# Designing a minibinder for an archaeal Toprim domain protein

The target is a Toprim domain-containing protein from a Candidatus Bathyarchaeota archaeon, and the sequence here may be just one of its domains.

Target sequence: MKLSHQRKEALNELKQLLCELDKYVDVVIVEGLRDVESVKALGCTANLDVLSHTGVNDFDLADELTAKYSNVLVLTDFDEEGLNLNKRFTGILEHKGAHVETGLRLRIGRLMAQIGVYAIESLDNIADTSV

The binder is an 86-residue miniprotein.

Starting design: QLSNKEYAKLFLDLAEAAKKIAERKGMLEDDKKAFKAVRMIGLTMLIEGAELSVSELKKVVNSAKDMVDDPELKELYQTGLDILSQ

Predicted starting complex, target first:
């Protein structure tokens, strides 16, 4: 199977970005543990945490994150639920004084769209597949 | 020049039109991936308020055009590219 030139370039750019993420952000927040596994498989070098902590609401999680980190990437899925979650949690973090890297999220989303994937957990499939 | 909301609407309309053509013609997996990618970016602009340059928007639509083989789908995405070029 052939990956188009544009899709190959987007995949390479995404891998390079993830490989260097620790240079841009203190932490990457994903929805759950399967997402952590997927971004690690694609070479993510930044610290990782999840939104789905048992017994921890979004405000308490944001308190913990802003006490420890200054630059945060919030990387939820790009479906409607994930988009709304991203908007909400970004607002909480920014209200508490963190800098949220919304430009990086947008760049990752564009690259994922160019590759043809929609969920963060699907990224490990890309490493092994040409489309 | 379009506003961010108008670009979002364009992408959502393109994705819906592409979905309808694909359904009529026996939707292929790559056809589905293509219109879902366009819809994904349209929703990101609408919900998160993300702003993409016209160059970046064209990259998304051109990638969708490359994913599909059907001439009617390619023509639809080309119409989207033409609108973005205005």
């Amino acid at each position: 199977m052939k990956l188009s030139h544009q899709r190959k370039e987007a995949l390479n750019e995404l891998k390079q970005l993830l490989c260097e993420l620790d240079k841009y952000v203190d932490v990457v927040i994903v929805e759950g543990l399967r997402d952590v596994e997927s971004v690690k498989a694609l070479g993510c070098t930044a610290n990782l945490d999840v939104l789905s902590h048992t017994g921890v609401n979004d405000f308490d999680l944001a308190d913990e994150l802003t006490a420890k980190y200054s630059n945060v990437l919030v990387l939820t899925d790009f479906d409607e639920e994930g988009l709304n979650l991203n908007k909400r949690f970004t607002g909480i973090l920014e209200h508490k004084g963190a800098h949220v890297e919304t430009g990086l999220r947008l760049r990752i989303g564009r690259l994922m769209a160019q590759i043809g994937v929609y969920a963060i957990e699907s990224l490990d499939n890309i490493a092994d597949t040409s489309v | 020049q379009l506003s961010n909301k108008e670009y979002a609407k364009l992408f959502l309309d393109l994705a819906e039109a592409a979905k309808k053509i694909a359904e009529r013609k026996g939707m292929l997996e790559d056809d589905k991936k293509a219109f879902k990618a366009v819809r994904m970016i349209g929703l990101t602009m609408l919900i998160e308020g993300a702003e993409l340059s016209v160059s970046e928007l064209k990259k998304v639509v051109n990638s969708a055009k490359d994913m599909v083989d059907d001439p009617e789908l390619k023509e639809l995405y080309q119409t989207g590219l033409d609108i973005l070029s205005q």

The site is mostly helical, taking in the target's Q6 and R7, a stretch from E80 to K87, and another from R105 to I115. Loops contribute F78 and G116 through Y118. The binder faces it with helix 2, helix 3 and the loop between them. All structures and binding outcomes here are computed, not measured.

## 1. N62E

In which direction does N62E push predicted binding?

Result: Nowhere; it stays about where it was. The binder's N62, on helix 3, only grazes the target's Q6, and glutamate does the same. A position this peripheral seems to have little use for a negative charge. The starting design remains the running best.

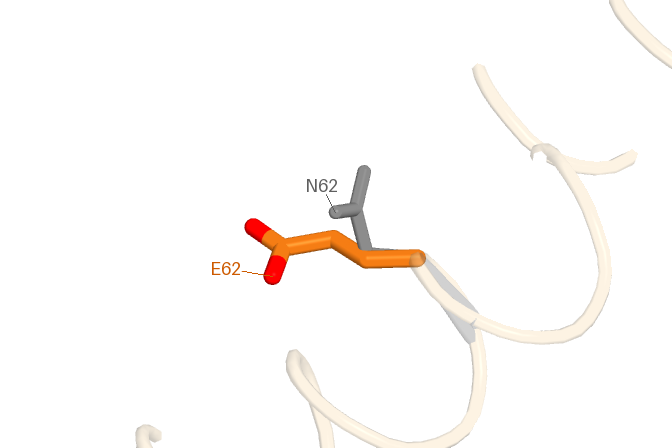
N62E, with the old binder overlaid on the new pose and no target residue near enough to draw; close-ups show the old side chain in gray, the new in orange and target residues in blue. Here and below, any dashes link polar atoms that lie close in one sampled model; a bond that most other predictions lack is treated as absent in the text.

## 2. M40L

Is it true that M40L would leave predicted binding unaffected?

Result: No, binding is expected to drop. On binder helix 2, M40 lies against the target's F78, G109, A113 and Y118. Leucine keeps the aromatic partners but loses G109 and A113. Both side chains are hydrophobic, so shape is the likely difference: shorter, branched leucine cannot follow the surface as flexible methionine does. M40 stays.

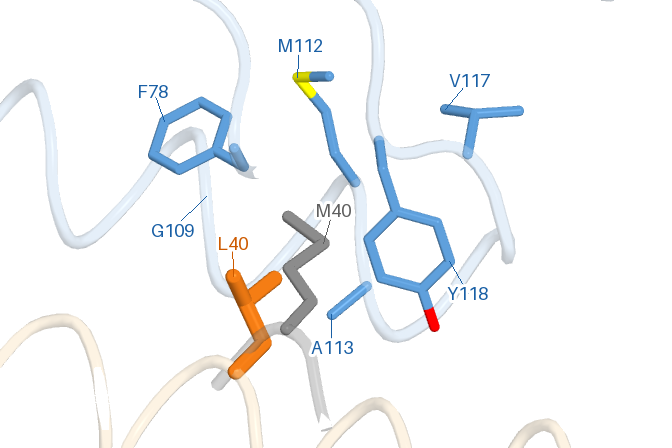
M40L beside target residues F78, G109, M112, A113, V117 and Y118.

## 3. L43D

Does L43D make the binder bind better in the prediction?

Result: No, predicted binding stays about the same. Leucine and aspartate at this helix 2 position both just brush the target's L83. Burying a charge is usually costly, so the tolerance suggests that the side chain sits outside the packed interface. The mutation is not kept.

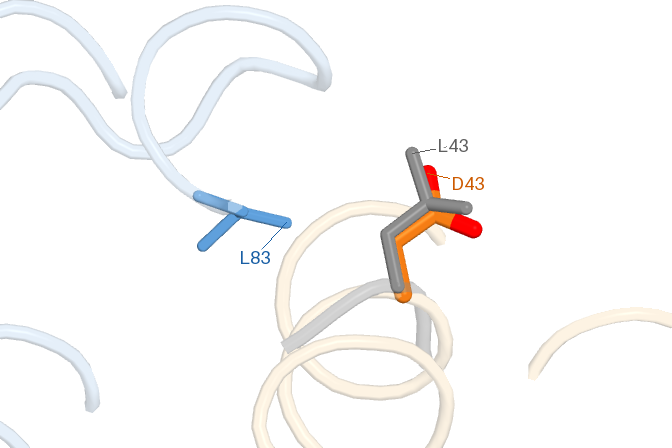
L43D with the target's L83.

## 4. E48Y

Which way does the modelled affinity move with E48Y?

Result: Downward. The binder's E48, on helix 2, forms a salt bridge with the target's R105 and also rests against L83 and N86. Tyrosine hydrogen-bonds to N86 and reaches K87, T102 and L106, but gives up the salt bridge and L83. The binder's L52 also leaves the target's L106. The wider reach apparently cannot make up for these losses, and E48 stays.

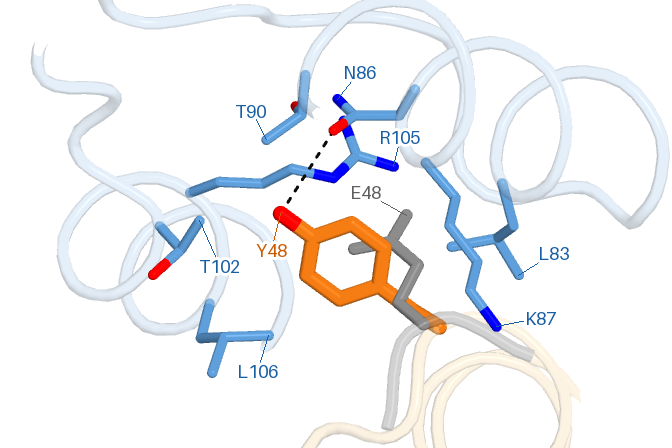
E48Y among target residues L83, N86, K87, T90, T102, R105 and L106.

## 5. V60M

Is the V60M variant predicted to bind better than, worse than or the same as the running best?

Result: Worse. Valine on binder helix 3 sits against the target's R110, and methionine finds no additional partner. Meanwhile, the binder's T44 loses contact with the target's L83. The longer side chain may nudge the binder out of position, though the local contacts do not show how. V60 stays.

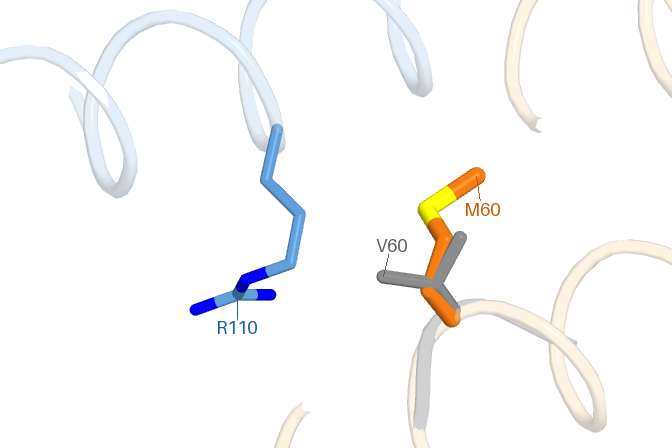
V60M near the target's R110, with the old binder overlaid on the new pose.

## 6. I41D

Good or bad for predicted binding: I41D?

Result: Very bad. The binder's I41, on helix 2, leans on the target's R110. With aspartate, no reliable pose emerges, so its contacts are unknown. An acid might look like a match for arginine, but arginine also has a hydrocarbon stem, and this position probably needs nonpolar packing. I41 stays.

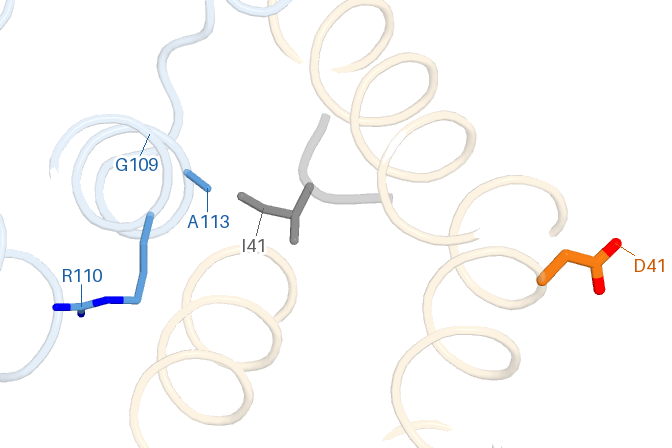
I41D overlaid on the earlier design's pose, with target residues G109, R110 and A113.

## 7. A50R

In which direction does A50R push computed binding?

Result: It hardly moves. A50, in the binder's connecting loop, touches the target's L106. Arginine keeps that contact, reaches T102 and forms a salt bridge with the target's E94. An exposed ion pair may only just repay the cost of displacing water and restraining a long side chain. The running best is unchanged.

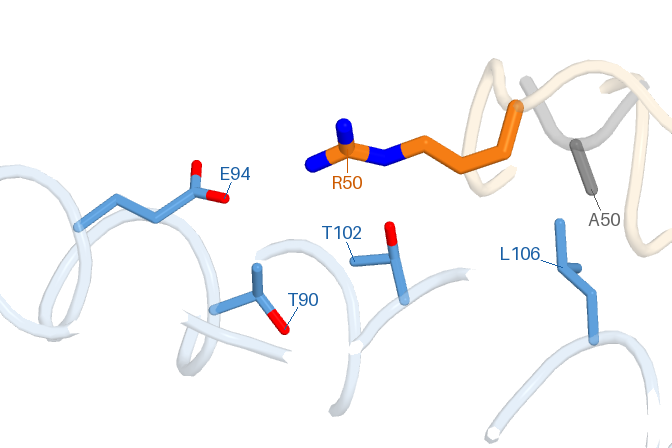
A50R with target residues T90, E94, T102 and L106.

## 8. A50G

Would A50G leave predicted binding unaffected?

Result: No, binding is expected to rise sharply. Removing the methyl group leaves this binder loop position only faintly touching the target's L106, so direct contacts do not explain the gain. Glycine can adopt backbone angles that strain other residues, and it may let the loop seat the neighboring helices better. A50G is carried forward in the new running best.

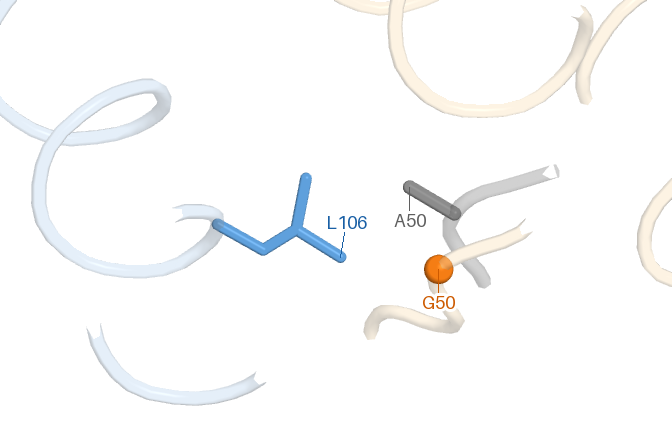
A50G with the target's L106.

## 9. E48R

Does E48R improve predicted binding to the target?

Result: No, the variant is predicted to bind far worse. The binder's glutamate pairs with the target's R105, whereas arginine brings a like charge to that spot and yields no trustworthy pose. Repulsion is a plausible cause. Together with the tyrosine variant, this suggests that the salt bridge matters. E48 stays.

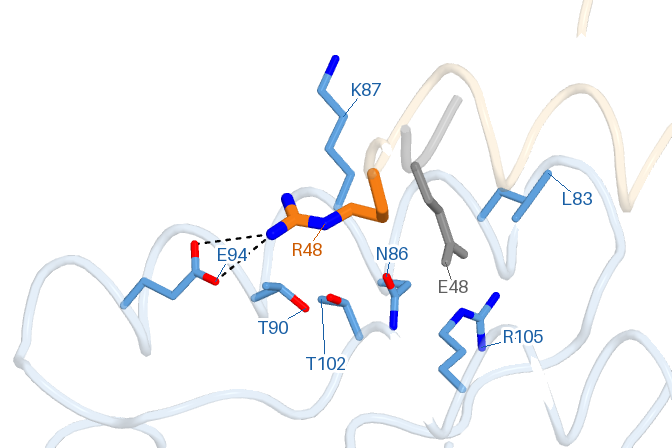
E48R with target residues L83, N86, K87, T90, E94, T102 and R105.

## 10. G50S

Which direction does the predicted affinity take with G50S?

Result: Steeply downward. Serine restores closer contact between the binder's loop and the target's L106. Elsewhere, a hydrogen bond that the running best makes from binder S63 to target Q6 disappears. Alanine, arginine and serine all touch L106 more than glycine does and all fare worse, which fits a preference for glycine's backbone freedom. G50 stays.

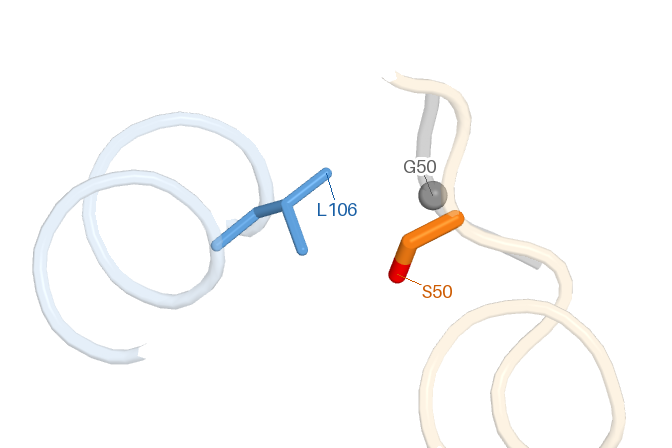
G50S with the target's L106.

## 11. M40L with G50 in place

Is M40L now predicted to bind better than, worse than or the same as the running best?

Result: Far worse. The binder's M40 here touches the target's F78, G109, M112, A113 and Y118. Leucine loses G109 and M112, and the backbone hydrogen bond between binder I47 and target K87 also goes. Leucine misses G109 in both backgrounds, supporting the idea that methionine's reach matters. M40 stays.

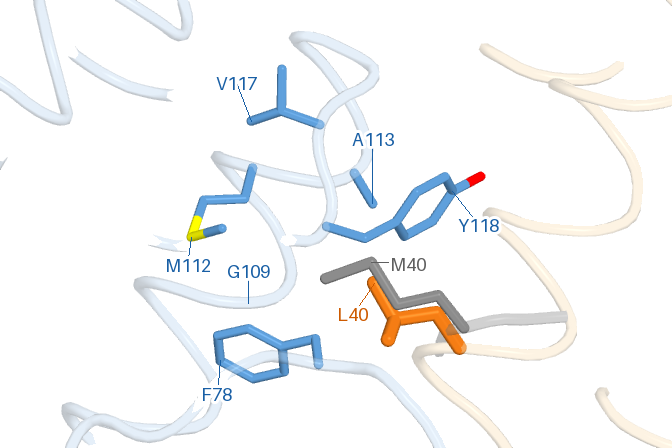
M40L beside target residues F78, G109, M112, A113, V117 and Y118.

## 12. A37K

Good or bad for modelled binding: A37K?

Result: Bad, by a wide margin. A37, on binder helix 2, sits against the target's A113. Lysine keeps that contact and hydrogen-bonds to the backbone of A113 and Q114, while binder E48 gains a hydrogen bond to target N86. However, binder I47 leaves target N84, and binder S63 loses its bond to target Q6. These distant changes suggest that fitting in a long side chain shifts the whole interface. The mutation is not kept.

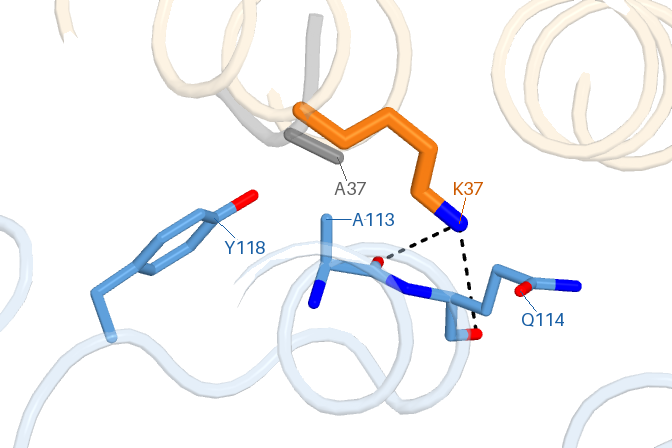
A37K with target residues A113, Q114 and Y118.

## 13. S63R

In which direction does S63R push predicted binding?

Result: Far downward. On binder helix 3, S63 hydrogen-bonds to the target's Q6 and Q114. Arginine still lies against Q114 and bonds to its backbone, but loses Q6. The binder's A37 and I41 also come away from the target's A113, and binder E56 stops packing against target R110. Arginine's bulk probably props the surfaces apart. S63 stays.

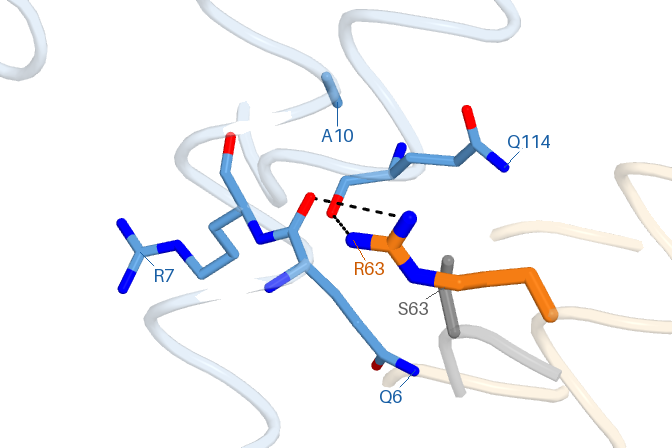
S63R with target residues Q6, R7, A10 and Q114.

## 14. A37S

Is it true that A37S would leave computed binding unaffected?

Result: No, binding is predicted to rise. Serine preserves the binder's contact with the target's A113 and adds hydrogen bonds to the A113 backbone and to Y118. The bond from binder S63 to target Q6 is lost, evidently at a tolerable cost. Lysine also bonds to the A113 backbone, so serine's advantage probably lies in supplying a polar group with little extra bulk. A37S joins A50G in the new running best.

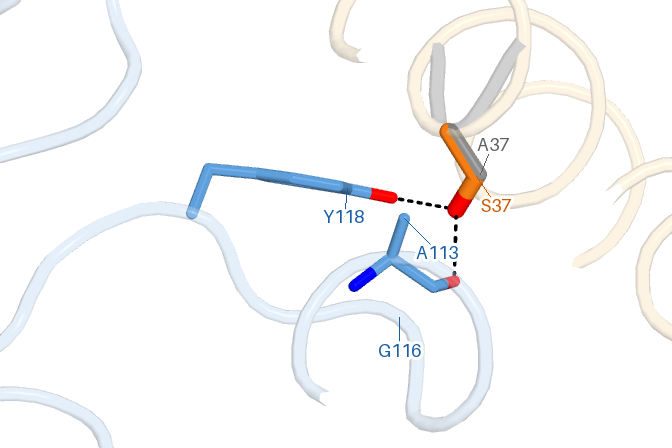
A37S with target residues A113, G116 and Y118.

## 15. S63A

Does S63A make the binder bind better in the prediction?

Result: No, predicted binding is about the same. In this running best, the binder's S63 simply rests against the target's Q114, and alanine does likewise. Set beside the arginine variant, this suggests that small size counts for more here than the hydroxyl group. S63 stays.

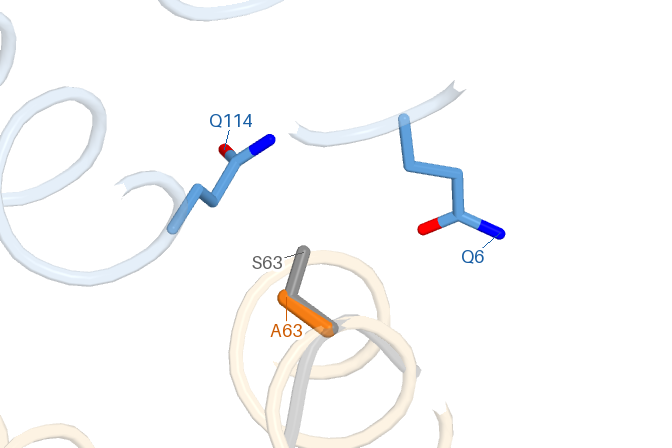
S63A with target residues Q6 and Q114.

## 16. M67Y

Which way does the expected affinity move with M67Y?

Result: Sharply downward. M67, on binder helix 3, skims the target's R7 and A113 through G116. Tyrosine makes no consistent target contact, and binder S63 loses its hold on target Q114. A rigid ring may fit poorly where methionine can bend, although such light contacts do not fully explain so large a drop. M67 stays.

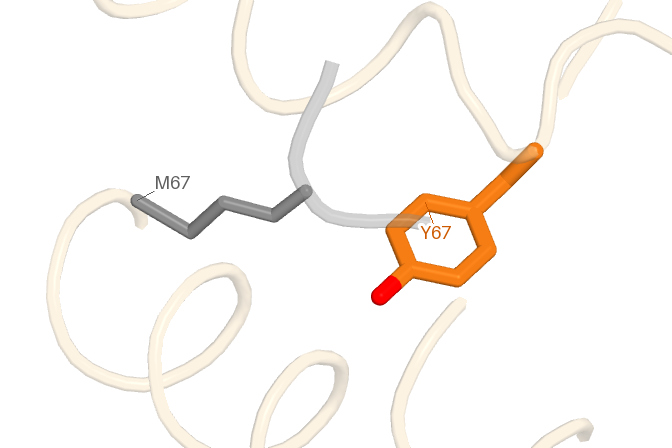
M67Y, with the old binder overlaid on the new pose and no target residue near enough to draw.

## 17. D66E

Is the D66E variant predicted to bind better than, worse than or the same as the running best?

Result: About the same. D66, on binder helix 3, hydrogen-bonds to the target's Q6. Glutamate keeps the bond and adds some packing against the same residue. Either acid seems able to serve at this edge, and D66 stays.

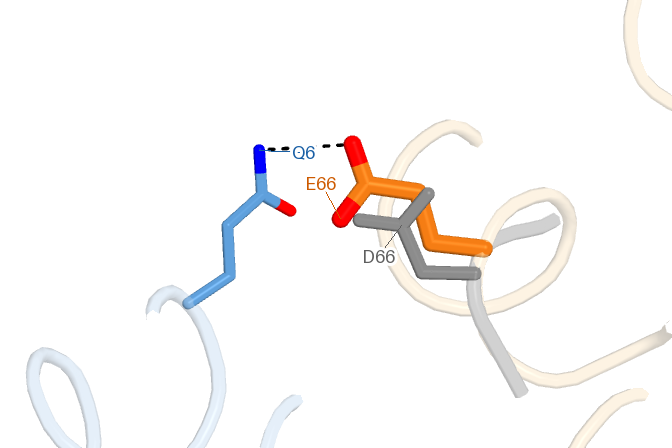
D66E with the target's Q6.

## 18. L43A

Good or bad for predicted binding: L43A?

Result: Neither. Like leucine, alanine on binder helix 2 makes only glancing contact with the target's L83. With aspartate also tolerated, this side chain appears to contribute little to the interface. L43 stays.

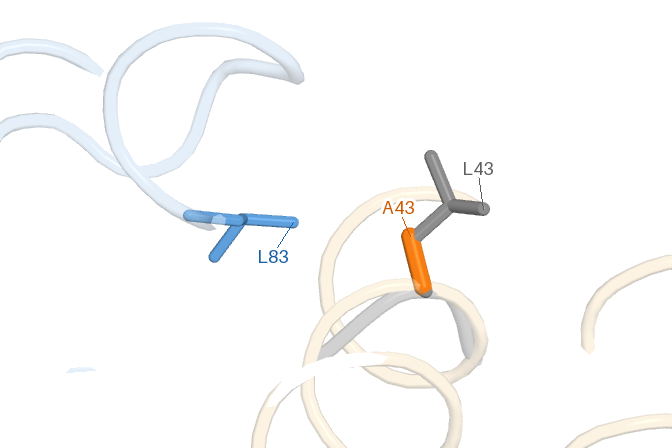
L43A with the target's L83.

## The best design and what the target wants

The best design overall carries A37S + A50G. It is predicted to bind far better than the starting design, and its interface is modelled with confidence.

Final design: QLSNKEYAKLFLDLAEAAKKIAERKGMLEDDKKAFKSVRMIGLTMLIEGGELSVSELKKVVNSAKDMVDDPELKELYQTGLDILSQ

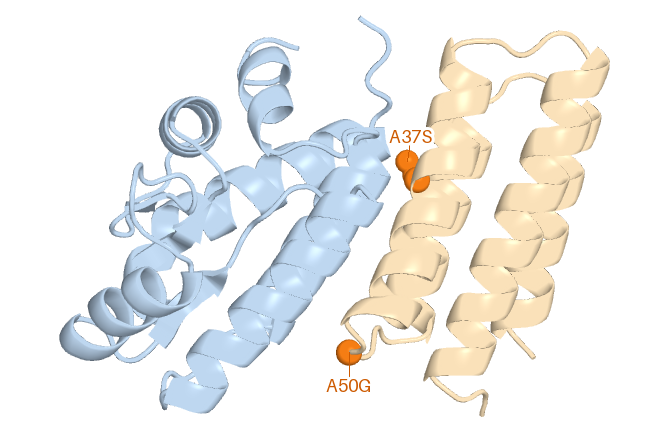
The final complex, with the target in pale blue, the binder in pale orange and side chains that differ from the start as orange spheres.

The predictions favor an interface carried by binder helix 2. They call for a small hydrogen-bonding serine at 37, facing the target's A113 and Y118, and a flexible methionine at 40, spanning the target's F78, G109, A113 and Y118. They also favor nonpolar isoleucine at 41, which ends up against the target's A113, and glutamate at 48 to pair with the target's R105. Binder T44, I47 and L52 contact the target around L83 and L106, and binder E56 pairs with target R110, but these positions remain untested.

In the binder's loop, the predictions strongly prefer glycine at 50. On helix 3 they favor compact valine at 60, serine or alanine at 63 and methionine over tyrosine at 67, while binder positions 43, 62 and 66 tolerate the changes tried. The mutations they weigh against are long side chains at 37, 60 or 63, leucine at 40, an acid at 41 and loss of the acid at 48. At this site, a close fit appears to count for more than extra contacts.